Target, a gamma-glutamylcyclotransferase AIG2-like domain-containing protein from Candidatus Pelagibacteraceae: MIKALFVYGSLQPGAENEKYLKHIKGSWKEGYVLGNLVTEGWGSKIGFPVIRLNNKGDQIKGWLLESDELDRNWKMLDEFEGEEYKRSVTDIYLKDGSKQLAYIYELNE

Starting nanobody, numbered sequentially along the chain: QVQLQESGGGLVQAGGSLRLSCAASGSSLSRKMVGWYRQAPGKQREFVAISRGGHLKYAGSVKGRFTISRDNAKNTVYLQMNSLEPEDTAVYYCNVRILKKEYWGQGTQVTVSA

Folding the sequences together gives this model.
């Protein structure tokens, strides 16, 4: 069971909506995911970052949250992100050179 | 089949408040991206506020004065407008994005007098 979430937008530590994750007990690590930020359409003028996962894409920096408490929060998080995003699993690359599977909210195509 | 109906516009003196409503039919607004735009005469339609689930964004000119909210049980999105200024005078449009398609209401006029 994957107990990790990678965030790359306003849910990050220090960002606008970090409060929605602050109550979840866990550890935070910086890392990146491979993909491309969508630069056109509904979010371009508004500043909502959304990724399209791509193993040959850019390194998109963000934060990995590891927590046993994520299981009881997925419904709230799915509702918070909305239908423009879908929750997927991908490799997250950490600063120490290791990689780890985590959930991520990517473009719902 | 999706229809959006704005209401709550009108004439108000500067410094006053209005609350706009946008009732949706034909689809649920739950988890949808919803927002408000406005257009003053002779100008391009401009972004005012948007809600994507729990994520909120505001245009700089209205931040701190306007609040977007929604009531999914009533299938309605709101725009609370406080400390109104004459520059806020415009037709206000509700917008929702459903399954990659955008839907717009017909607009409601807001007029702020000095």

All structures and binding effects here were computed, and none was measured.

## Step 1: K32N/I50Q/I98L

The K32N/I50Q/I98L variant was predicted to bind far less strongly than the starting nanobody. In CDR1, K32 had formed a salt bridge with target E83, while I50 in CDR2 had packed against target I46 and F48. I98 in CDR3 had only grazed the target. No reliable pose emerged, but removing a charge and making a hydrophobic contact polar were both plausible costs.

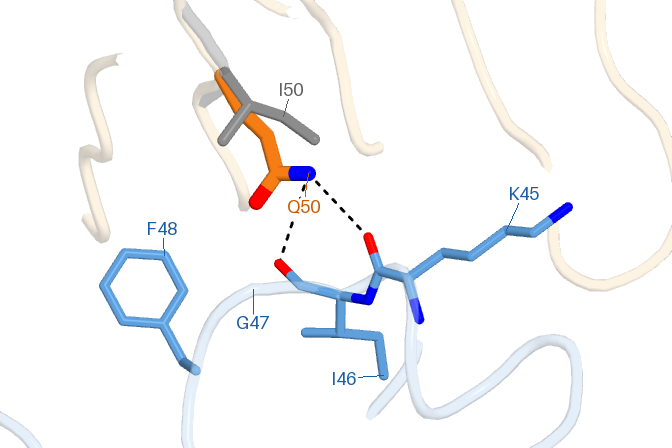
I50Q near target I46 and F48, with the old side chain gray, the new one orange and target residues blue. Dashes in these pictures mark polar contacts in a single prediction; only those that persist from model to model count as bonds in the text.

## Step 2: S28T/M33A/L56T

S28T/M33A/L56T was a probable impairment in the model. M33 in CDR1 had rested against target W42, whereas S28 had no steady contact and L56 only brushed target E16. Alanine offers a tryptophan much less surface, which made M33A my suspect, although the variant's placement was too uncertain to check.

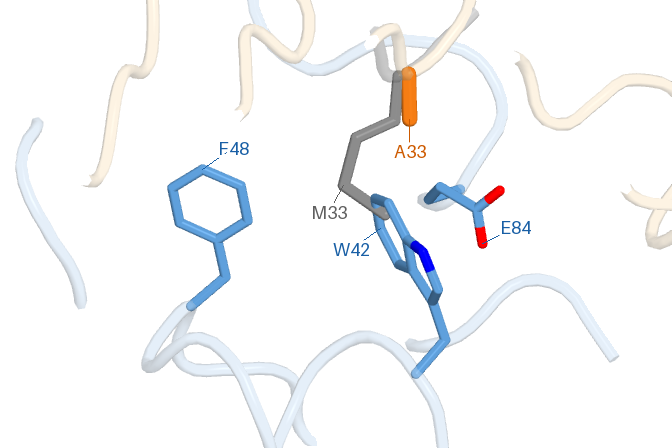
M33A with target W42, F48 and E84.

## Step 3: R52P/H55R

I'd call R52P/H55R a predicted winner, and it became the best design so far. In CDR2, R52 had packed on target W42, F48 and Y85 and made a salt bridge with E81. Proline gave up the polar contacts and sat against the hydrophobic W42, I46 and F48.

Meanwhile, R55 kept the histidine's hydrogen bond to target S10 and its packing on F48 and F80, reached Y85, and took over the E81 salt bridge. The pair seemed to divide the work well, with a compact ring on the greasy patch and a long cation at the acid.

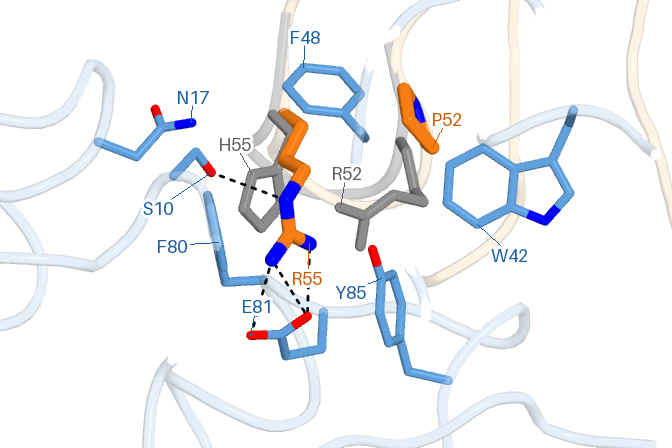
R52P and H55R among target S10, W42, F48, F80, E81 and Y85.

## Step 4: R31L/M33Y

With R31L/M33Y, computed binding fell far below the best design so far. R31 in CDR1 had hydrogen-bonded to the backbone of target D78 and G82, which a leucine side chain cannot do. M33 had lain against target W42 and E84, where a rigid tyrosine might fit poorly. Without a dependable pose, both explanations remained guesses.

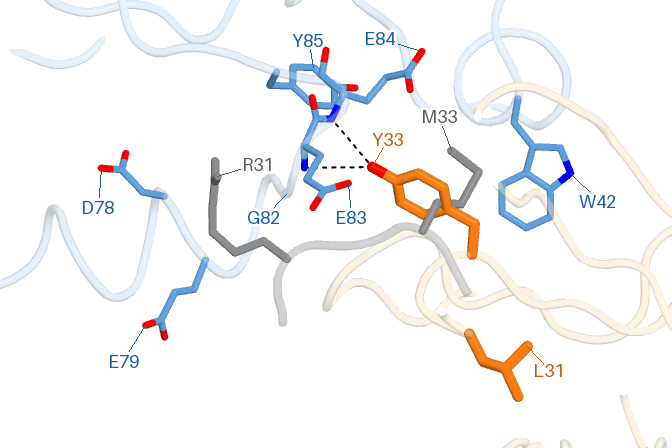
R31L and M33Y beside target W42, D78, G82 and E84.

## Step 5: R31Y/G54N/K100E

For R31Y/G54N/K100E, the prediction was a large impairment, with no settled binding geometry. Besides losing R31, the variant added a side chain at G54, where the CDR2 backbone had hydrogen-bonded directly to that of target F80. K100 in CDR3 had only skimmed target N108, but reversing its charge near an acidic surface could also have hurt.

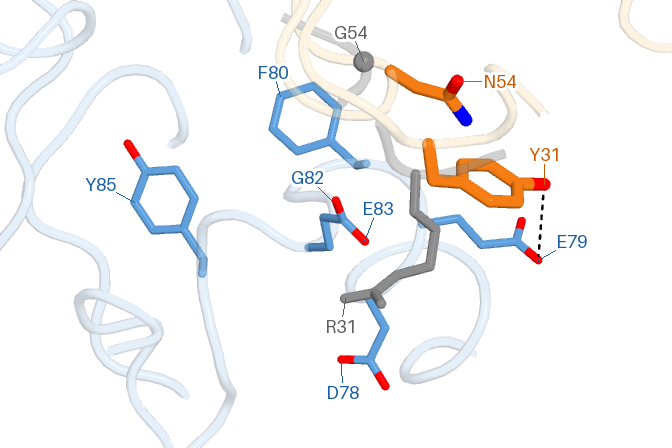
R31Y and G54N near target D78, E79, F80 and G82.

## Step 6: G53A/R55Y/L99G

I'd count G53A/R55Y/L99G as a predicted loser. Y55 still packed on target F48 and F80, but lost the arginine's S10 hydrogen bond and E81 salt bridge, suggesting that packing alone was insufficient there. G99 in CDR3 lost the backbone hydrogen bond to target E83, perhaps through added flexibility. A53, like the glycine, hardly engaged the target.

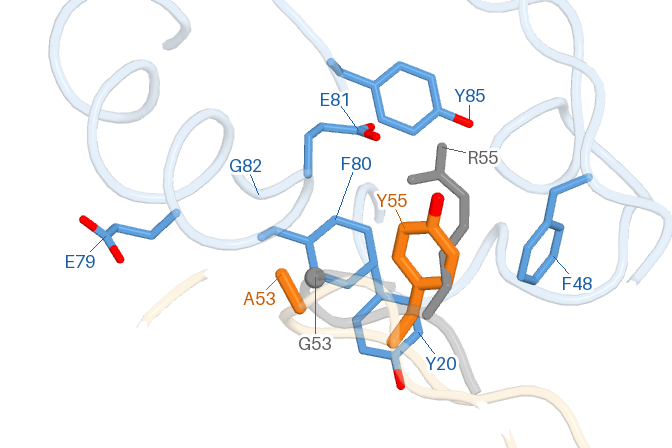
G53A and R55Y facing target F48, E79, F80 and E81.

## Step 7: G53E/R55K/L99Y

The G53E/R55K/L99Y variant was expected to bind much more weakly than the best design so far, and could not be placed reliably. G53 had sat beside target residues E79 to G82, so glutamate probably brought both crowding and charge repulsion. K55 kept the positive charge but lacked arginine's broad hydrogen-bonding group. L99 had bonded through its backbone, leaving tyrosine's effect unclear.

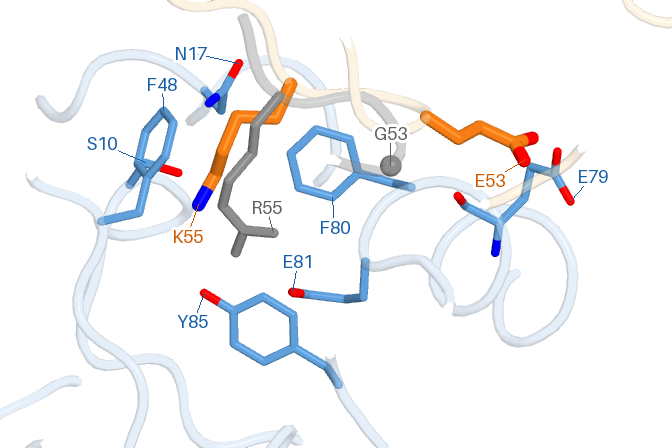
G53E and R55K laid onto the earlier design's pose, near target S10, E79, F80 and E81.

## Step 8: P52A/K57Q

P52A/K57Q came out as a probable wash in the model and was not kept. A52 retained the contact with target W42 but lost I46 and F48. Further along CDR2, K57 had packed on target I46 and F48, and glutamine traded the F48 contact for a hydrogen bond to the I46 backbone. That bond may have offset the lost packing.

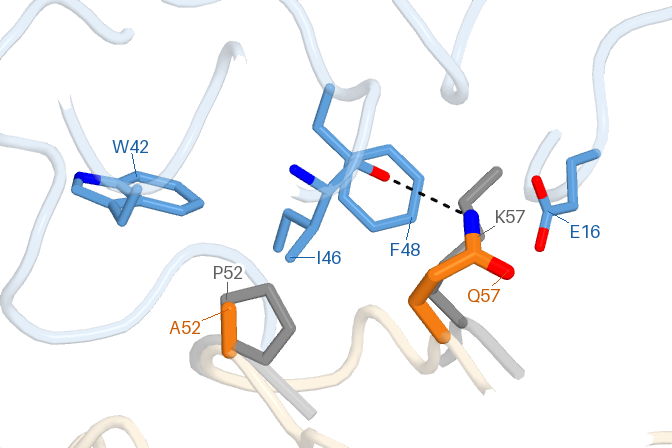
P52A and K57Q with target W42, I46 and F48.

## Step 9: I50D/G53I/K100H

I'd call I50D/G53I/K100H a heavy loser for predicted binding. It put a charge where I50 had packed on target I46, a branched side chain at G53 beside target F80, and a mostly neutral residue at K100. Any of these could have contributed, and no trustworthy pose was available to separate them.

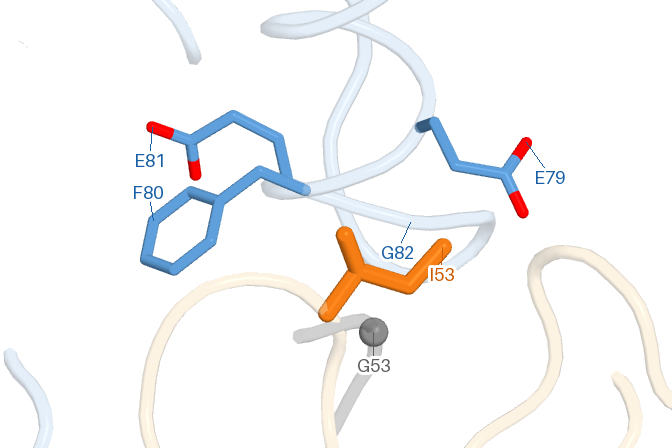
G53I laid onto the earlier design's pose, beside target E79, F80, E81 and G82.

## Step 10: S28T/S30R/G53S

The S28T/S30R/G53S variant was predicted to bind more strongly, and all three mutations were carried forward. In CDR1, R30 replaced serine's hydrogen bond to target E79 with a salt bridge and packing. S53 hydrogen-bonded to the backbone of the same glutamate, which glycine had only grazed.

T28 made no steady contact, and binder R55 lost its packing on target Y85. The gain therefore probably came from holding E79 by both side chain and backbone, though neither mutation was tested alone.

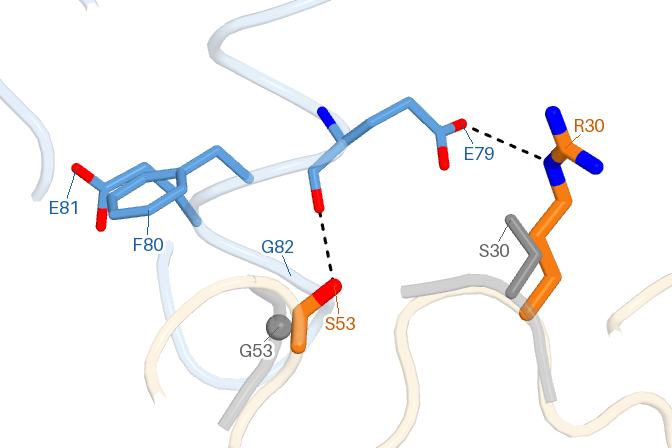
S30R and G53S around target E79, F80, E81 and G82.

## Step 11: S53G/R55H/L99K

S53G/R55H/L99K was a likely impairment by the calculation. G53 gave up the bond to the target's E79 backbone. H55 still hydrogen-bonded to target S10 and E81 but made no salt bridge, and K99 lost the backbone bond to target E83. These polar losses together could account for the drop.

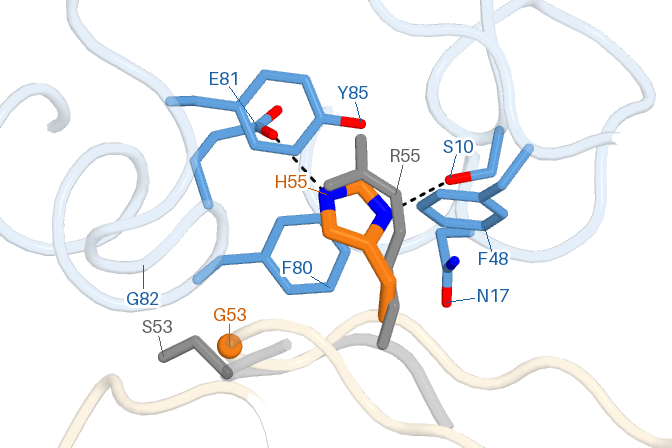
S53G and R55H near target S10, F48, F80 and E81.

## Step 12: R31Y/M33E/S53T

I'd mark R31Y/M33E/S53T as a big predicted loser, with no convincing pose. R31's side-chain bonds to the target backbone were again at stake, and M33E placed an acid where methionine had touched target W42 and E84. T53 kept a hydroxyl, but its extra methyl may have been awkward so close to target E79.

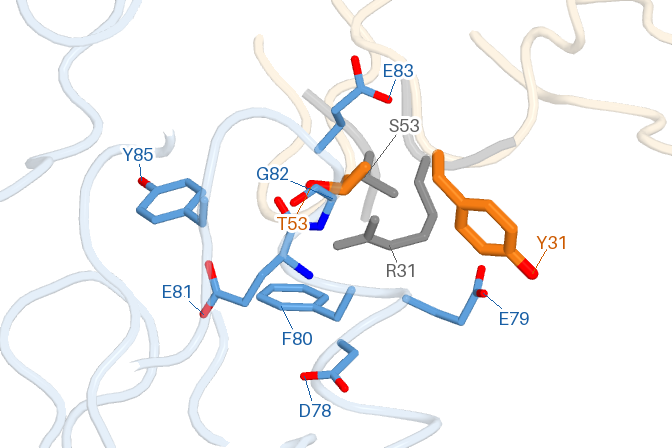
R31Y and S53T laid onto the earlier design's pose, near target D78, E79, F80 and G82.

## Step 13: R31G/S53V/R55W

For R31G/S53V/R55W, modelled binding was far weaker than for the best design so far. The new geometry was uncertain, but these mutations removed the groups that had bonded to the target's D78, G82 and E79 backbone, along with the charge paired with E81. Losing two arginines probably suited this acidic stretch poorly.

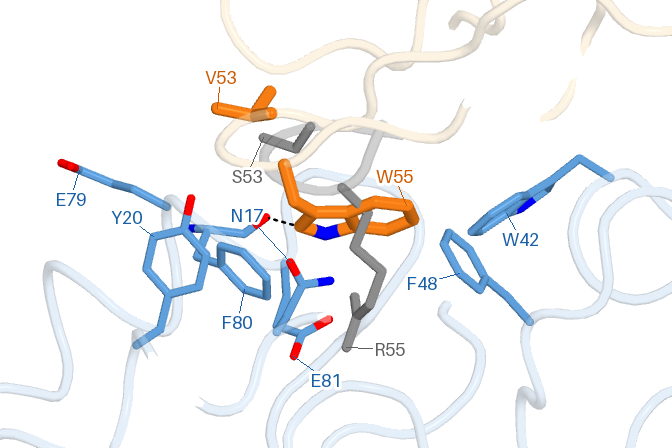
S53V and R55W with target F48, E79, F80 and E81.

## Step 14: K57Q/K101E

K57Q/K101E looked like a probable impairment in the model. Q57 gained the hydrogen bond to the target's I46 backbone and kept its packing on I46 and F48, while CDR3 position 101 had no steady contact before or after. The contacts did not explain the drop, though a less positive nanobody may have been less attracted to the acidic site.

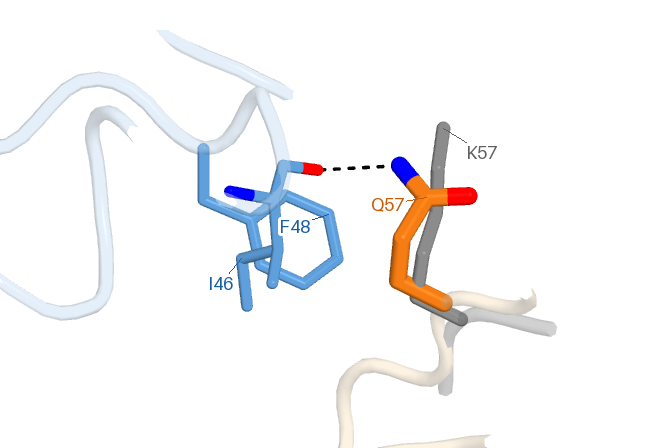
K57Q against target I46 and F48.

## Step 15: P52R/S53G/R55H

I'd call P52R/S53G/R55H a major loser for predicted binding. It restored the original CDR2: R52 reclaimed the salt bridge with target E81 and bonded to Y85, while H55 hydrogen-bonded to S10 and E81. However, proline's contact with target I46 and serine's bond to E79 disappeared. The original loop made plenty of contacts, yet apparently fitted less well.

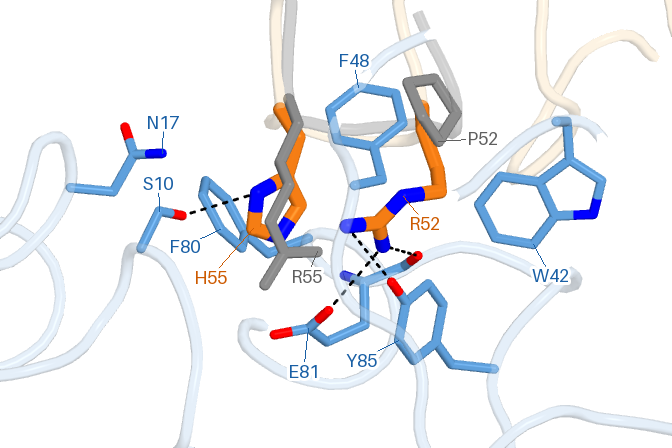
P52R and R55H among target S10, W42, F48, E81 and Y85.

## Step 16: G35N/L56F/K57Q

The G35N/L56F/K57Q variant was predicted to bind more strongly than the best design so far, and was kept. Q57 again hydrogen-bonded to the target's I46 backbone, dropping lysine's F48 contact. F56 only brushed target I46 and F48, and N35 in CDR1, like glycine, had no steady contact.

Elsewhere, the nanobody's framework residues Y37 and F47 gained a hydrogen bond and packing, respectively, with target K45, and I50 reached target W42. This suggested a small repositioning of the binder. K57Q had appeared in neutral and losing variants too, so it could not take the credit alone.

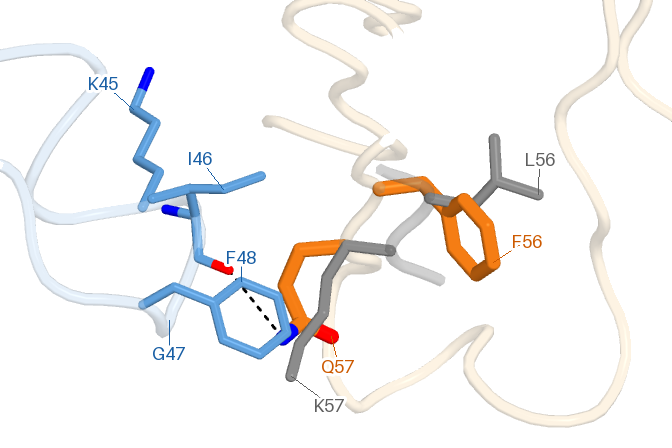
L56F and K57Q near target K45, I46, G47 and F48.

## The final design

The best design overall combined the mutations from steps 3, 10 and 16, S28T/S30R/G35N/R52P/G53S/H55R/L56F/K57Q. It had a confidently modelled interface and far better predicted binding than the start.

Final sequence: QVQLQESGGGLVQAGGSLRLSCAASGSTLRRKMVNWYRQAPGKQREFVAISPSGRFQYAGSVKGRFTISRDNAKNTVYLQMNSLEPEDTAVYYCNVRILKKEYWGQGTQVTVSA

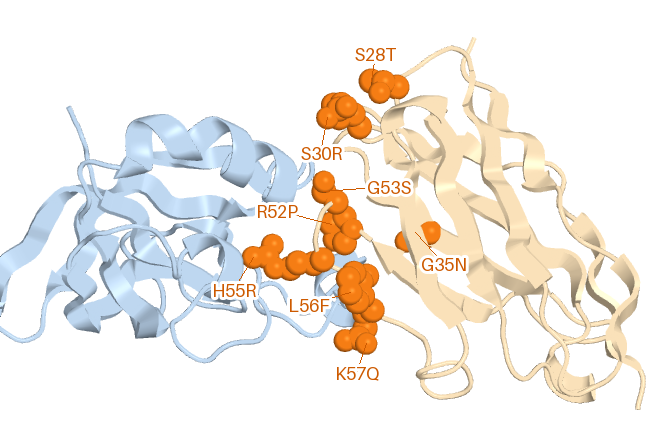
The final complex, with the target pale blue, the binder pale orange and side chains that differ from the start as orange spheres.

## What this target wants

The predictions favored positive side chains along the target's acidic stretch: binder R30 at E79, R55 at E81, K32 at E83, and R97 and K100 at E84. They also favored hydrogen bonds to the target backbone, from the side chains of R31, S53 and Q57 and the main chain of R31, G54 and L99. At the target's W42/I46 patch they favored nonpolar M33, I50 and P52, with framework Y37 and F47 meeting the neighboring K45.

On the binder, the predictions argued against replacing R31 or R55, introducing acids, making position 50 polar, or putting anything larger than serine at position 53. Every variant with such a change fared worse, but each carried other mutations, so these remain patterns rather than isolated effects.